# Substitutions in a minibinder against an Alcaligenaceae lipoprotein

The target is an Alcaligenaceae lipoprotein involved with copper homeostasis and adhesion.

Target sequence: MRKTGLAILLASFFAVGCASNPDRETQAPDMHTAEIALDWSGTYGGVFPCADCEAIQVQLELLPNKTYKLRQEYVTNRPGNRIFETGGKFEFDKNNPSLIRLDDKADNSVYFVGEGHVEARDRQTGQPMSTRLNYKLIKK

Starting binder sequence: QRIRANDRGFILLARGFPEDRRELARMRAARRRMVRRLRNDPDLSPAKREQHRAMLEDMSRILTRRYGERLPAKLQ

In silico complex, binder last:
Amino acid sequence: MRKTGLAILLASFFAVGCASNPDRETQAPDMHTAEIALDWSGTYGGVFPCADCEAIQVQLELLPNKTYKLRQEYVTNRPGNRIFETGGKFEFDKNNPSLIRLDDKADNSVYFVGEGHVEARDRQTGQPMSTRLNYKLIKK
Amino acid sequence: QRIRANDRGFILLARGFPEDRRELARMRAARRRMVRRLRNDPDLSPAKREQHRAMLEDMSRILTRRYGERLPAKLQ
């Protein structure tokens, strides 16, 4: 009777430990998260590419109470209202703490939060949407 | 508010992955319009042509990942 069960259990513990995400489990306030480590509140501005206009001027304000204001201006010579403003709540993503998710008033948009900038990201993967086009907003 | 007057494919591209059938349809329509402009608009500036190509690559990557759609032939 031996003893294969003990070795399997030890290997399972090591495999589970290696496969675990210790940084996923909540420890004391983690100094590696964007929420704790960065001065993320403030106003960010930039210009996004536009397929059938000249550009989209974007301003995103992140407030300390985890609300936001988003202004998008569609730069075009065509008539009509080209400025869209909304506001709502956002959260830091539990699985990737450098990401924030805006609520449905901003169509569940996702942004990476870095030092002095944010970047619009793919809502499904959190990865950059482009290797060539710029989706960064710079802190003012 | 998910439906805005300026909710065409370029706004959806800036948000990335489409989350419903309406967003998907708008992204597909935007892709078709850009392909037509690249083929048919002789006055499109070189810079705007390059931006269109980059946006088409990004849209096609998103559509292929989610829905298995092929890139348009002129971009392959």

All structures and binding effects described here are computed, not measured.

## 1. Glu19→Ala + Ala54→Leu

The starting binder is the first template, the best design so far. Its loop residue Glu19 forms a salt bridge with target Arg123 and a hydrogen bond with target Asn108, while Ala54, in helix 3, rests on target Arg132 and Leu133.

Predicted binding is essentially unchanged, so the template stays. Ala19 only grazes Arg123, and Leu54 keeps the same partners as alanine. The binder's Glu57 loses its salt bridge to target Arg132, with no evident net cost.

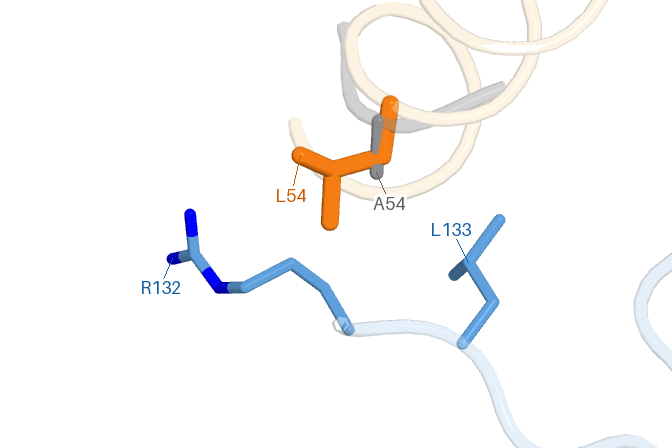
Ala54→Leu beside target Arg132 and Leu133, with the old side chain gray, the new one orange and target residues blue. Throughout, dashed lines are the polar contacts of just the one model drawn; the text counts only contacts that most of the models share.

## 2. Ala5→Val + Asn6→Thr

In the binder's N-terminal loop, Ala5 lies against target Phe84, and Asn6 brushes target Tyr74 and Phe84.

The modelled interaction gets weaker. The binder shifts, Val5 meets target Asp107 instead, and Thr6 finds no lasting partner. Two β-branched residues may restrict the loop's shape, though their effects cannot be separated.

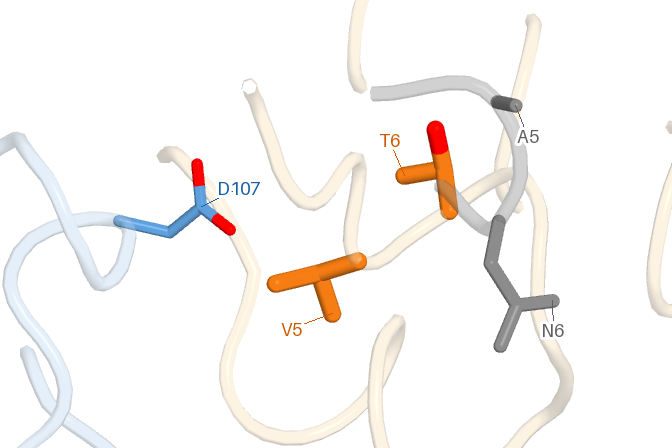
Ala5→Val + Asn6→Thr with target Asp107, the old binder overlaid on the new pose.

## 3. Gly16→Leu + Glu19→Trp

Gly16, at the end of helix 1, lightly touches target Asp122, Arg123 and Met129. Glu19 pairs with target Arg123 and Asn108.

This candidate is a poorer predicted binder. In a shifted pose, Leu16 makes no stable contact and Trp19 only skims target Gln124. Both substitutions add bulk without gaining useful packing.

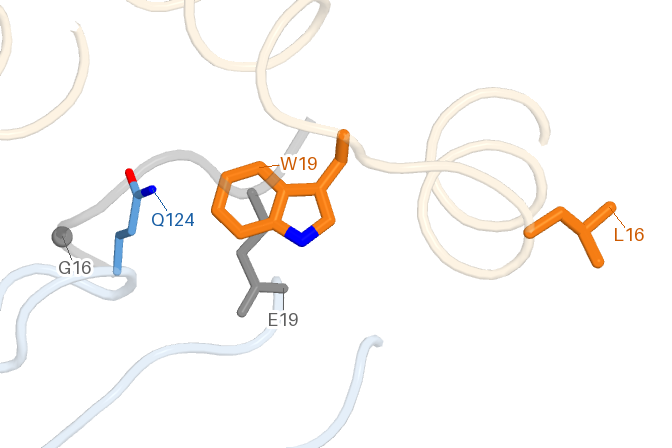
Gly16→Leu + Glu19→Trp with target Gln124, the old binder overlaid on the new pose.

## 4. Phe10→Gln + Gln51→Lys

Phe10, in helix 1, covers target Cys50, Ala51, Ile56 and Tyr74. Gln51, in helix 3, sits against target Pro49 and Leu133.

Computed binding goes down sharply, and the binder can no longer be placed reliably. Losing an aromatic ring and bringing a positive charge to a nonpolar patch are both plausible causes.

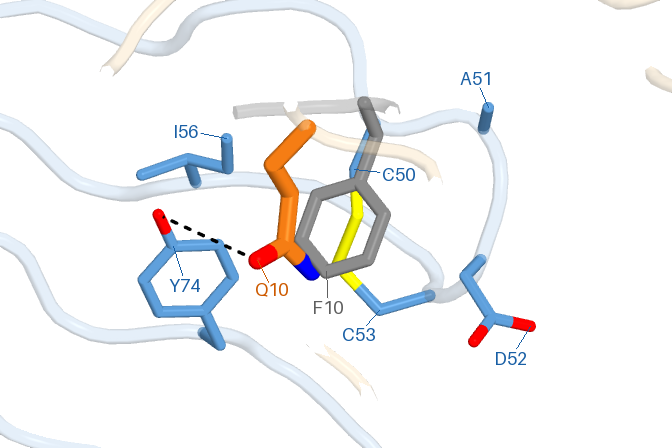
Phe10→Gln with target Cys50, Ala51, Asp52, Cys53, Ile56 and Tyr74.

## 5. Glu19→Ala

This substitution alone removes the carboxylate that binder Glu19 offers to target Arg123 and Asn108.

It is predicted to be neutral. Ala19 keeps just a glancing contact with Arg123, so the lost bonds appear dispensable. Exposed polar pairs often contribute little because water competes for both partners.

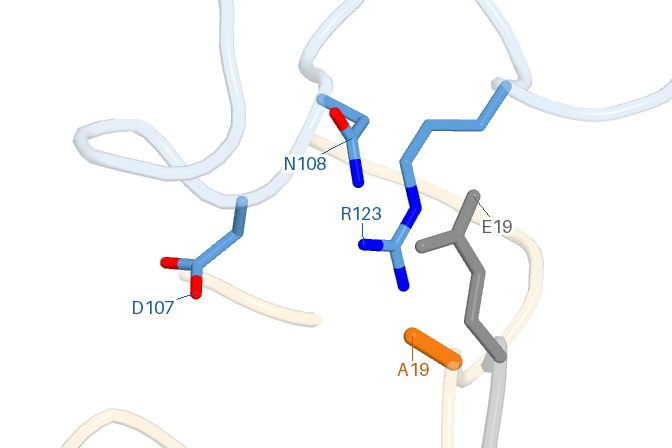
Glu19→Ala with target Asp107, Asn108 and Arg123.

## 6. Pro18→Ala + Glu50→Met

Loop residue Pro18 scarcely reaches target Arg123, whereas Glu50, in helix 3, forms a salt bridge with target Arg132.

Predicted binding is reduced. The pose moves, and neither new side chain holds on to the target. Methionine cannot replace the charge pairing, and alanine may loosen a loop that proline stiffened.

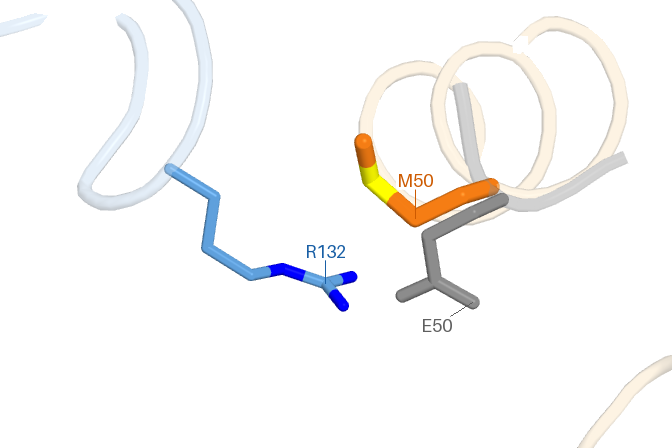
Glu50→Met beside target Arg132.

## 7. Phe10→Glu + Glu19→Arg

Phe10 lies on the target patch of Cys50, Ala51, Ile56 and Tyr74, and Glu19 bonds to target Arg123 and Asn108.

Computed binding stays about level. Glu10 keeps only faint contact with Ile56 and Tyr74. Arg19 gains a salt bridge to target Asp107 but approaches the like charge of Arg123. Either the substitutions offset each other or the ring is dispensable, which would point to Lys51 as the problem in candidate 4.

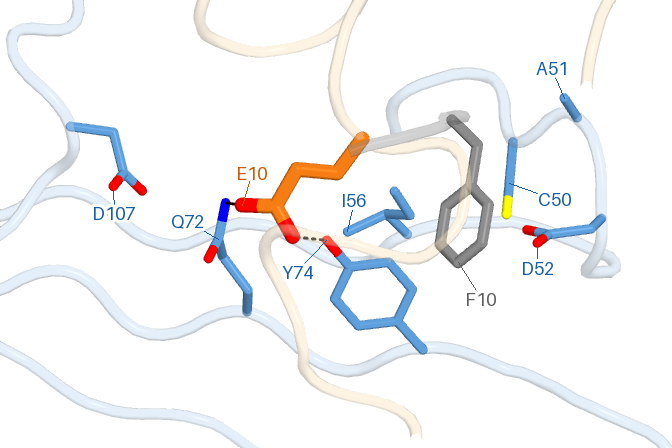
Phe10→Glu with target Cys50, Ala51, Asp52, Ile56, Gln72, Tyr74 and Asp107.

## 8. Asp58→Ser

Asp58, in helix 3, sits against target Ser130 and hydrogen-bonds to it.

The substitution is predicted to be deleterious. Ser58 bonds to the backbone of target Met129 instead, and binder Arg65 lets go of target Gln124 and Thr125. Aspartate's longer reach and charged oxygens probably suit Ser130 better than a short hydroxyl does.

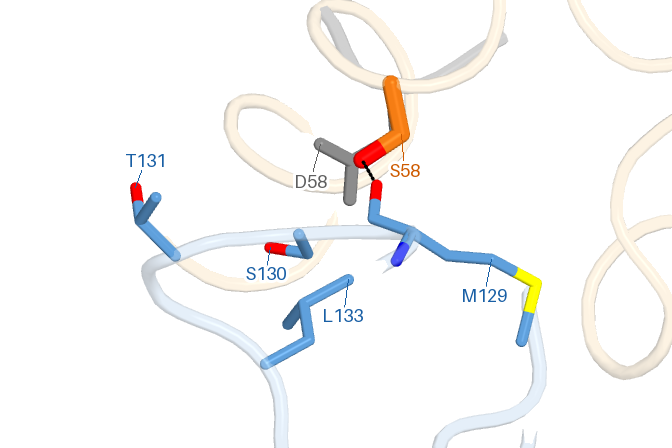
Asp58→Ser with target Met129, Ser130, Thr131 and Leu133.

## 9. Glu23→Trp + Asp58→Ile

Glu23, in helix 2, makes a salt bridge with target Arg123 while lying near the like-charged target Asp107. Asp58 supplies the hydrogen bond to target Ser130.

The result is a poorer predicted binder with a displaced pose. Trp23 has no persistent contact, and Ile58 nestles against target Met129, Ser130 and Tyr135. The added nonpolar packing apparently fails to repay the lost polar bonds.

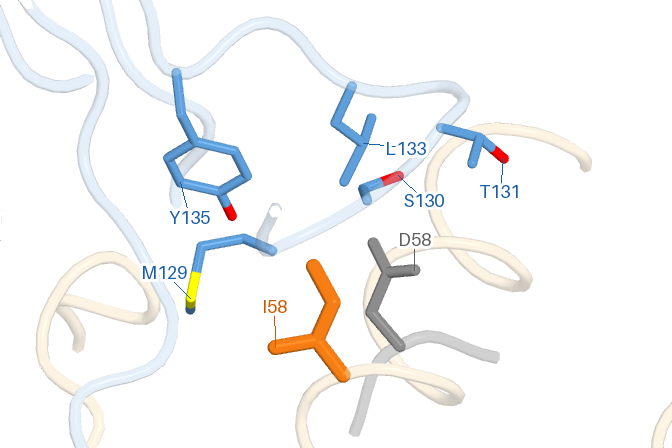
Asp58→Ile with target Met129, Ser130, Thr131, Leu133 and Tyr135.

## 10. Arg4→Tyr + Ala54→Pro

Arg4, in the N-terminal loop, has no regular partner. Ala54 faces target Arg132 and Leu133 from helix 3.

Computed binding goes down. Tyr4 reaches target Tyr74 and Pro54 keeps alanine's neighbors, but binder Glu50 loses its salt bridge to Arg132. Proline lacks the amide hydrogen that a helix needs, so distortion of helix 3 is a likely explanation.

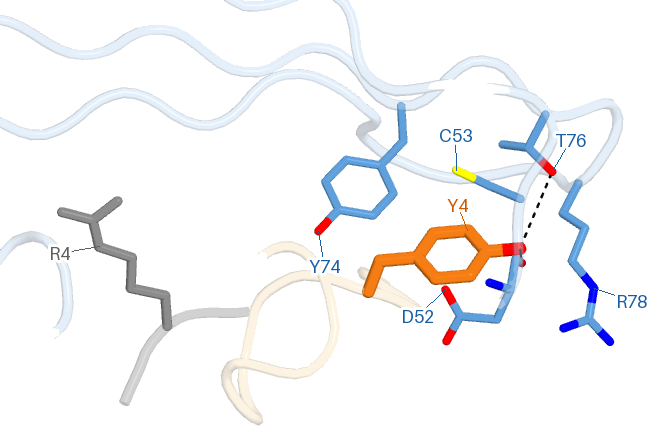
Arg4→Tyr with target Asp52, Cys53, Tyr74, Thr76 and Arg78, the old binder overlaid on the new pose.

## 11. Arg33→Ala

Arg33 extends from helix 2 to form a salt bridge with target Asp52.

The modelled interaction gets stronger, and this candidate becomes the template. Ala33 makes no firm contact, but binder Phe17 gains a backbone hydrogen bond to target Asp122, and binder Arg8 no longer sits near the like-charged target Arg78. A small side chain may let the binder settle more comfortably, outweighing the salt bridge.

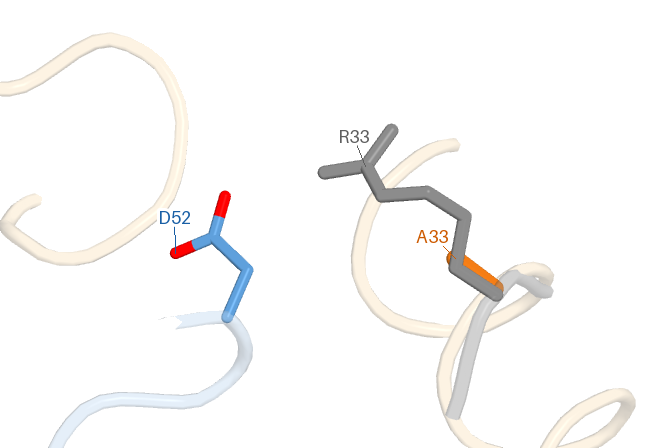
Arg33→Ala beside target Asp52.

## 12. Phe17→His + Gln51→Asp

In this template, loop residue Phe17 makes backbone hydrogen bonds with target Asp122 and Arg123 and leans on target Gln124. Gln51 contacts target Pro49.

Predicted binding is improved, and both substitutions enter the template. The binder adopts a different pose, with His17 disengaged and Asp51 against target Leu133. These local contacts do not explain the gain, which may come from the new arrangement as a whole.

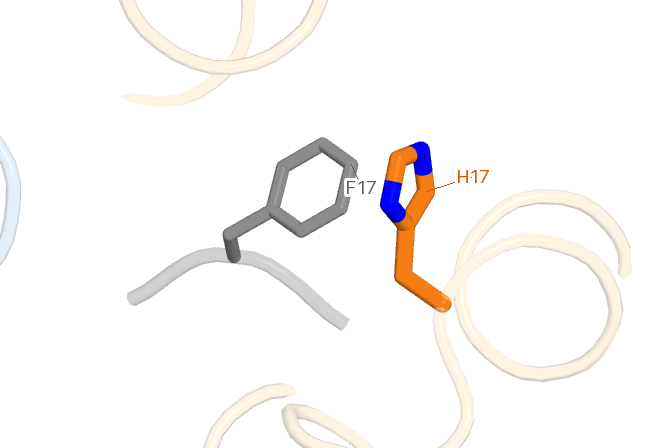
Phe17→His, with the old binder overlaid on the new pose.

## 13. Asp51→Gln + Arg61→Met

Both positions are in helix 3, where Asp51 touches target Leu133 and Arg61 hydrogen-bonds to the backbone of target Met129.

This candidate is a better predicted binder and takes over as the template. The restored Gln51 spans target Pro49 and Leu133, Met61 lightly brushes the target from Pro128 to Thr131, and binder Arg65 gains a hydrogen bond to target Thr125. Uncharged glutamine plausibly suits its nonpolar neighbors better than aspartate, although Met61 may also contribute.

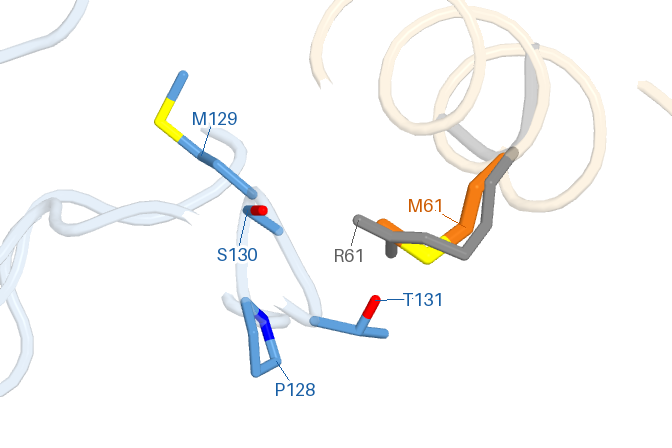
Arg61→Met with target Pro128, Met129, Ser130 and Thr131.

## 14. Leu12→Ala

Leu12, in helix 1, has no sustained contact with the target.

Predicted binding is about the same, and the template is kept. Ala12 is equally uninvolved, and both residues favor helices. The hydrogen bond from binder Arg65 to target Thr125 disappears without apparent penalty.

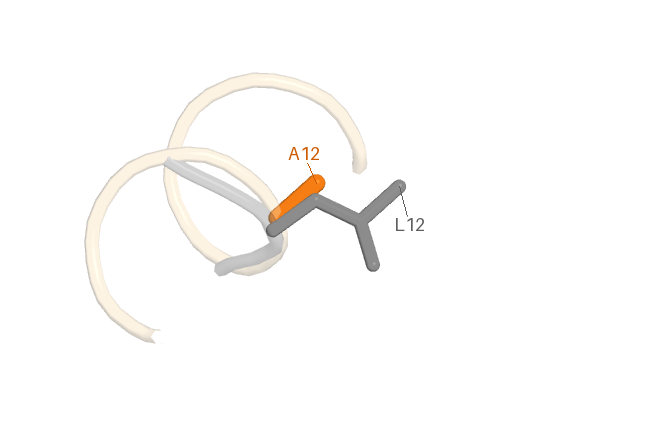
Leu12→Ala, with the old binder overlaid on the new pose.

## 15. Gly16→Leu + Val35→Met

Neither Gly16 in helix 1 nor Val35 in helix 2 engages the target in this template.

The modelled interaction gets much weaker. The new side chains also stay clear of the target, so direct contacts offer no explanation. The binder's own shape may be affected.

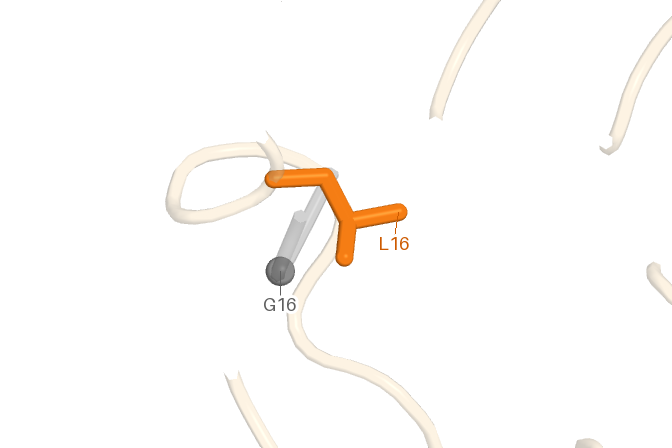
Gly16→Leu, with the old binder overlaid on the new pose.

## 16. Ala33→Trp + Ile62→Val

Ala33 just reaches target Ala51 and Asp52, and Ile62, in helix 3, rests on target Met129.

The pair is predicted to be strongly deleterious. Trp33 presses against Ala51 and Asp52, the pose shifts, and Val62 leaves Met129 to graze target Asp122. Binder Glu23 also loses its salt bridge to target Arg123. Crowding at position 33 and thinner packing at 62 could each be responsible.

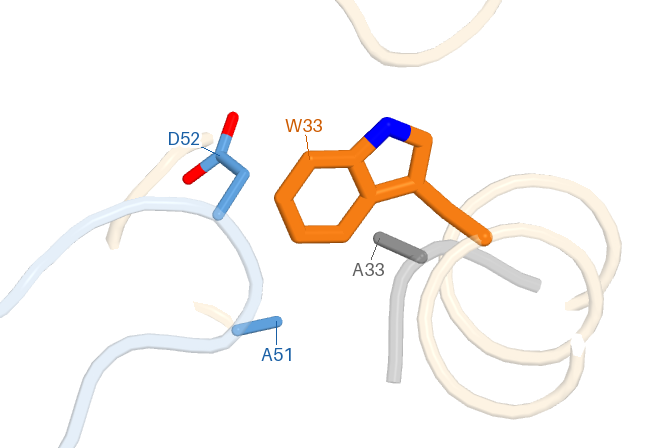
Ala33→Trp beside target Ala51 and Asp52.

## 17. Gly16→Leu

Here Gly16, which has no stable target partner, is replaced by itself.

Computed binding falls steeply, so this substitution could account for candidate 15. Leu16 makes no contact either, yet binder Glu50, Gln51 and Ile62 lose their hold on target Arg132, Leu133 and Met129, respectively. Glycine often ends a helix with backbone angles that other residues adopt poorly, so leucine may reshape the turn and misalign the binder.

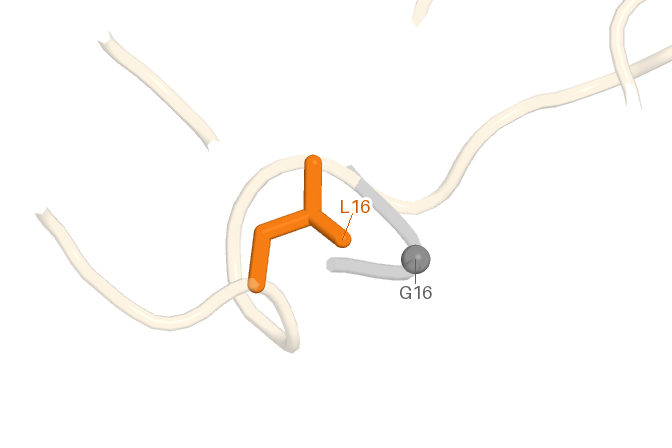
Gly16→Leu as a lone substitution, with the old binder overlaid on the new pose.

## 18. Ala5→Val + Leu12→Ala

In the template's pose, loop residue Ala5 and helix 1 residue Leu12 both lack target partners.

The combination is predicted to be neutral and is not carried forward. Val5 and Ala12 remain out of contact, which probably explains the tolerance. This does not settle Val5's role in candidate 2, whose template had Ala5 against the target.

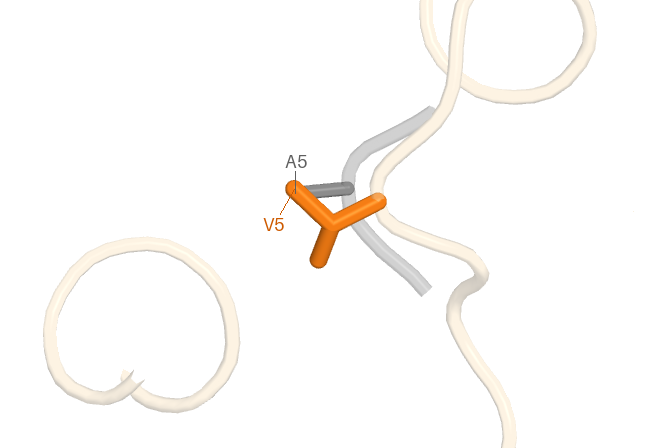
Ala5→Val, with the old binder overlaid on the new pose.

## 19. Ala33→Ile + Glu50→Leu

Ala33 sits at the edge of target Ala51 and Asp52, while Glu50 pairs with target Arg132.

Predicted binding is greatly reduced. Ile33 lies against Asp52, Leu50 finds no partner, and the shifted binder loses the contacts of Gln51 with target Leu133 and Ile62 with target Met129. Bulk at position 33 and the missing charge at 50 are both possible causes.

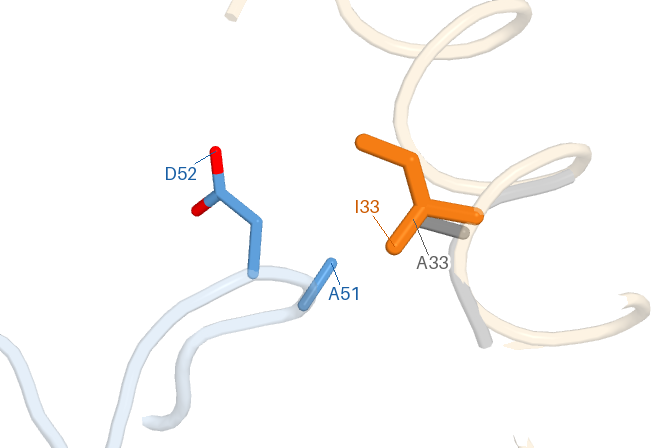
Ala33→Ile beside target Ala51 and Asp52.

## What the predictions favor for this target

The best design is candidate 13, carrying Phe17→His + Arg33→Ala + Arg61→Met. It is a far better predicted binder than the start, with a confidently modelled interface.

Final binder sequence: QRIRANDRGFILLARGHPEDRRELARMRAARRAMVRRLRNDPDLSPAKREQHRAMLEDMSMILTRRYGERLPAKLQ

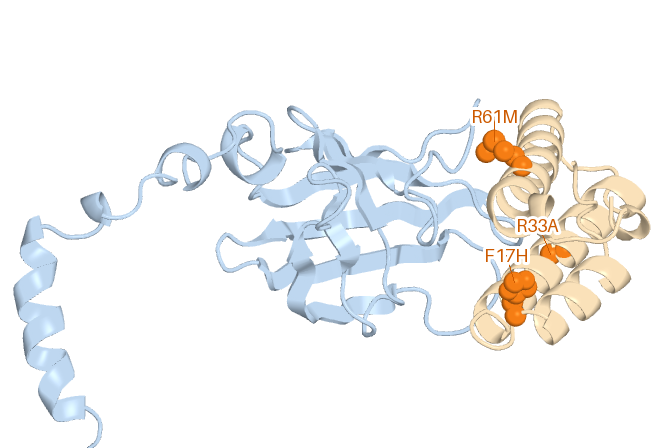
The final complex, with the target pale blue, the binder pale orange and side chains that differ from the start as orange spheres.

Helix 3 carries most of the modelled interface, mainly against target loops. Uncharged side chains fit the nonpolar surface: Gln51, Ala54 and Met55 together cover target Pro49, Cys50, Ala51 and Leu133, and Ile62 rests on target Met129. Around them, the predictions favor aspartate at binder position 58 for target Ser130 and, less conclusively, glutamate at 50 for target Arg132.

Other charged contacts complete the model, though none was tested by a lone substitution. Binder Glu57 also pairs with target Arg132, Lys48 bonds to the target backbone around Cys53, and Arg65 and Arg66 meet target Asp122. From helix 2, Glu23 pairs with target Arg123 and Arg37 with target Glu54.

The predictions also favor glycine at binder position 16 and a small residue at 33, while positions 5, 12 and 19 show some tolerance. They argue against leucine at 16 and serine at 58. On the weaker evidence of paired substitutions, they also discourage bulky hydrophobic residues at 33, nonpolar residues at 50 or 58, lysine at 51 and proline within helix 3.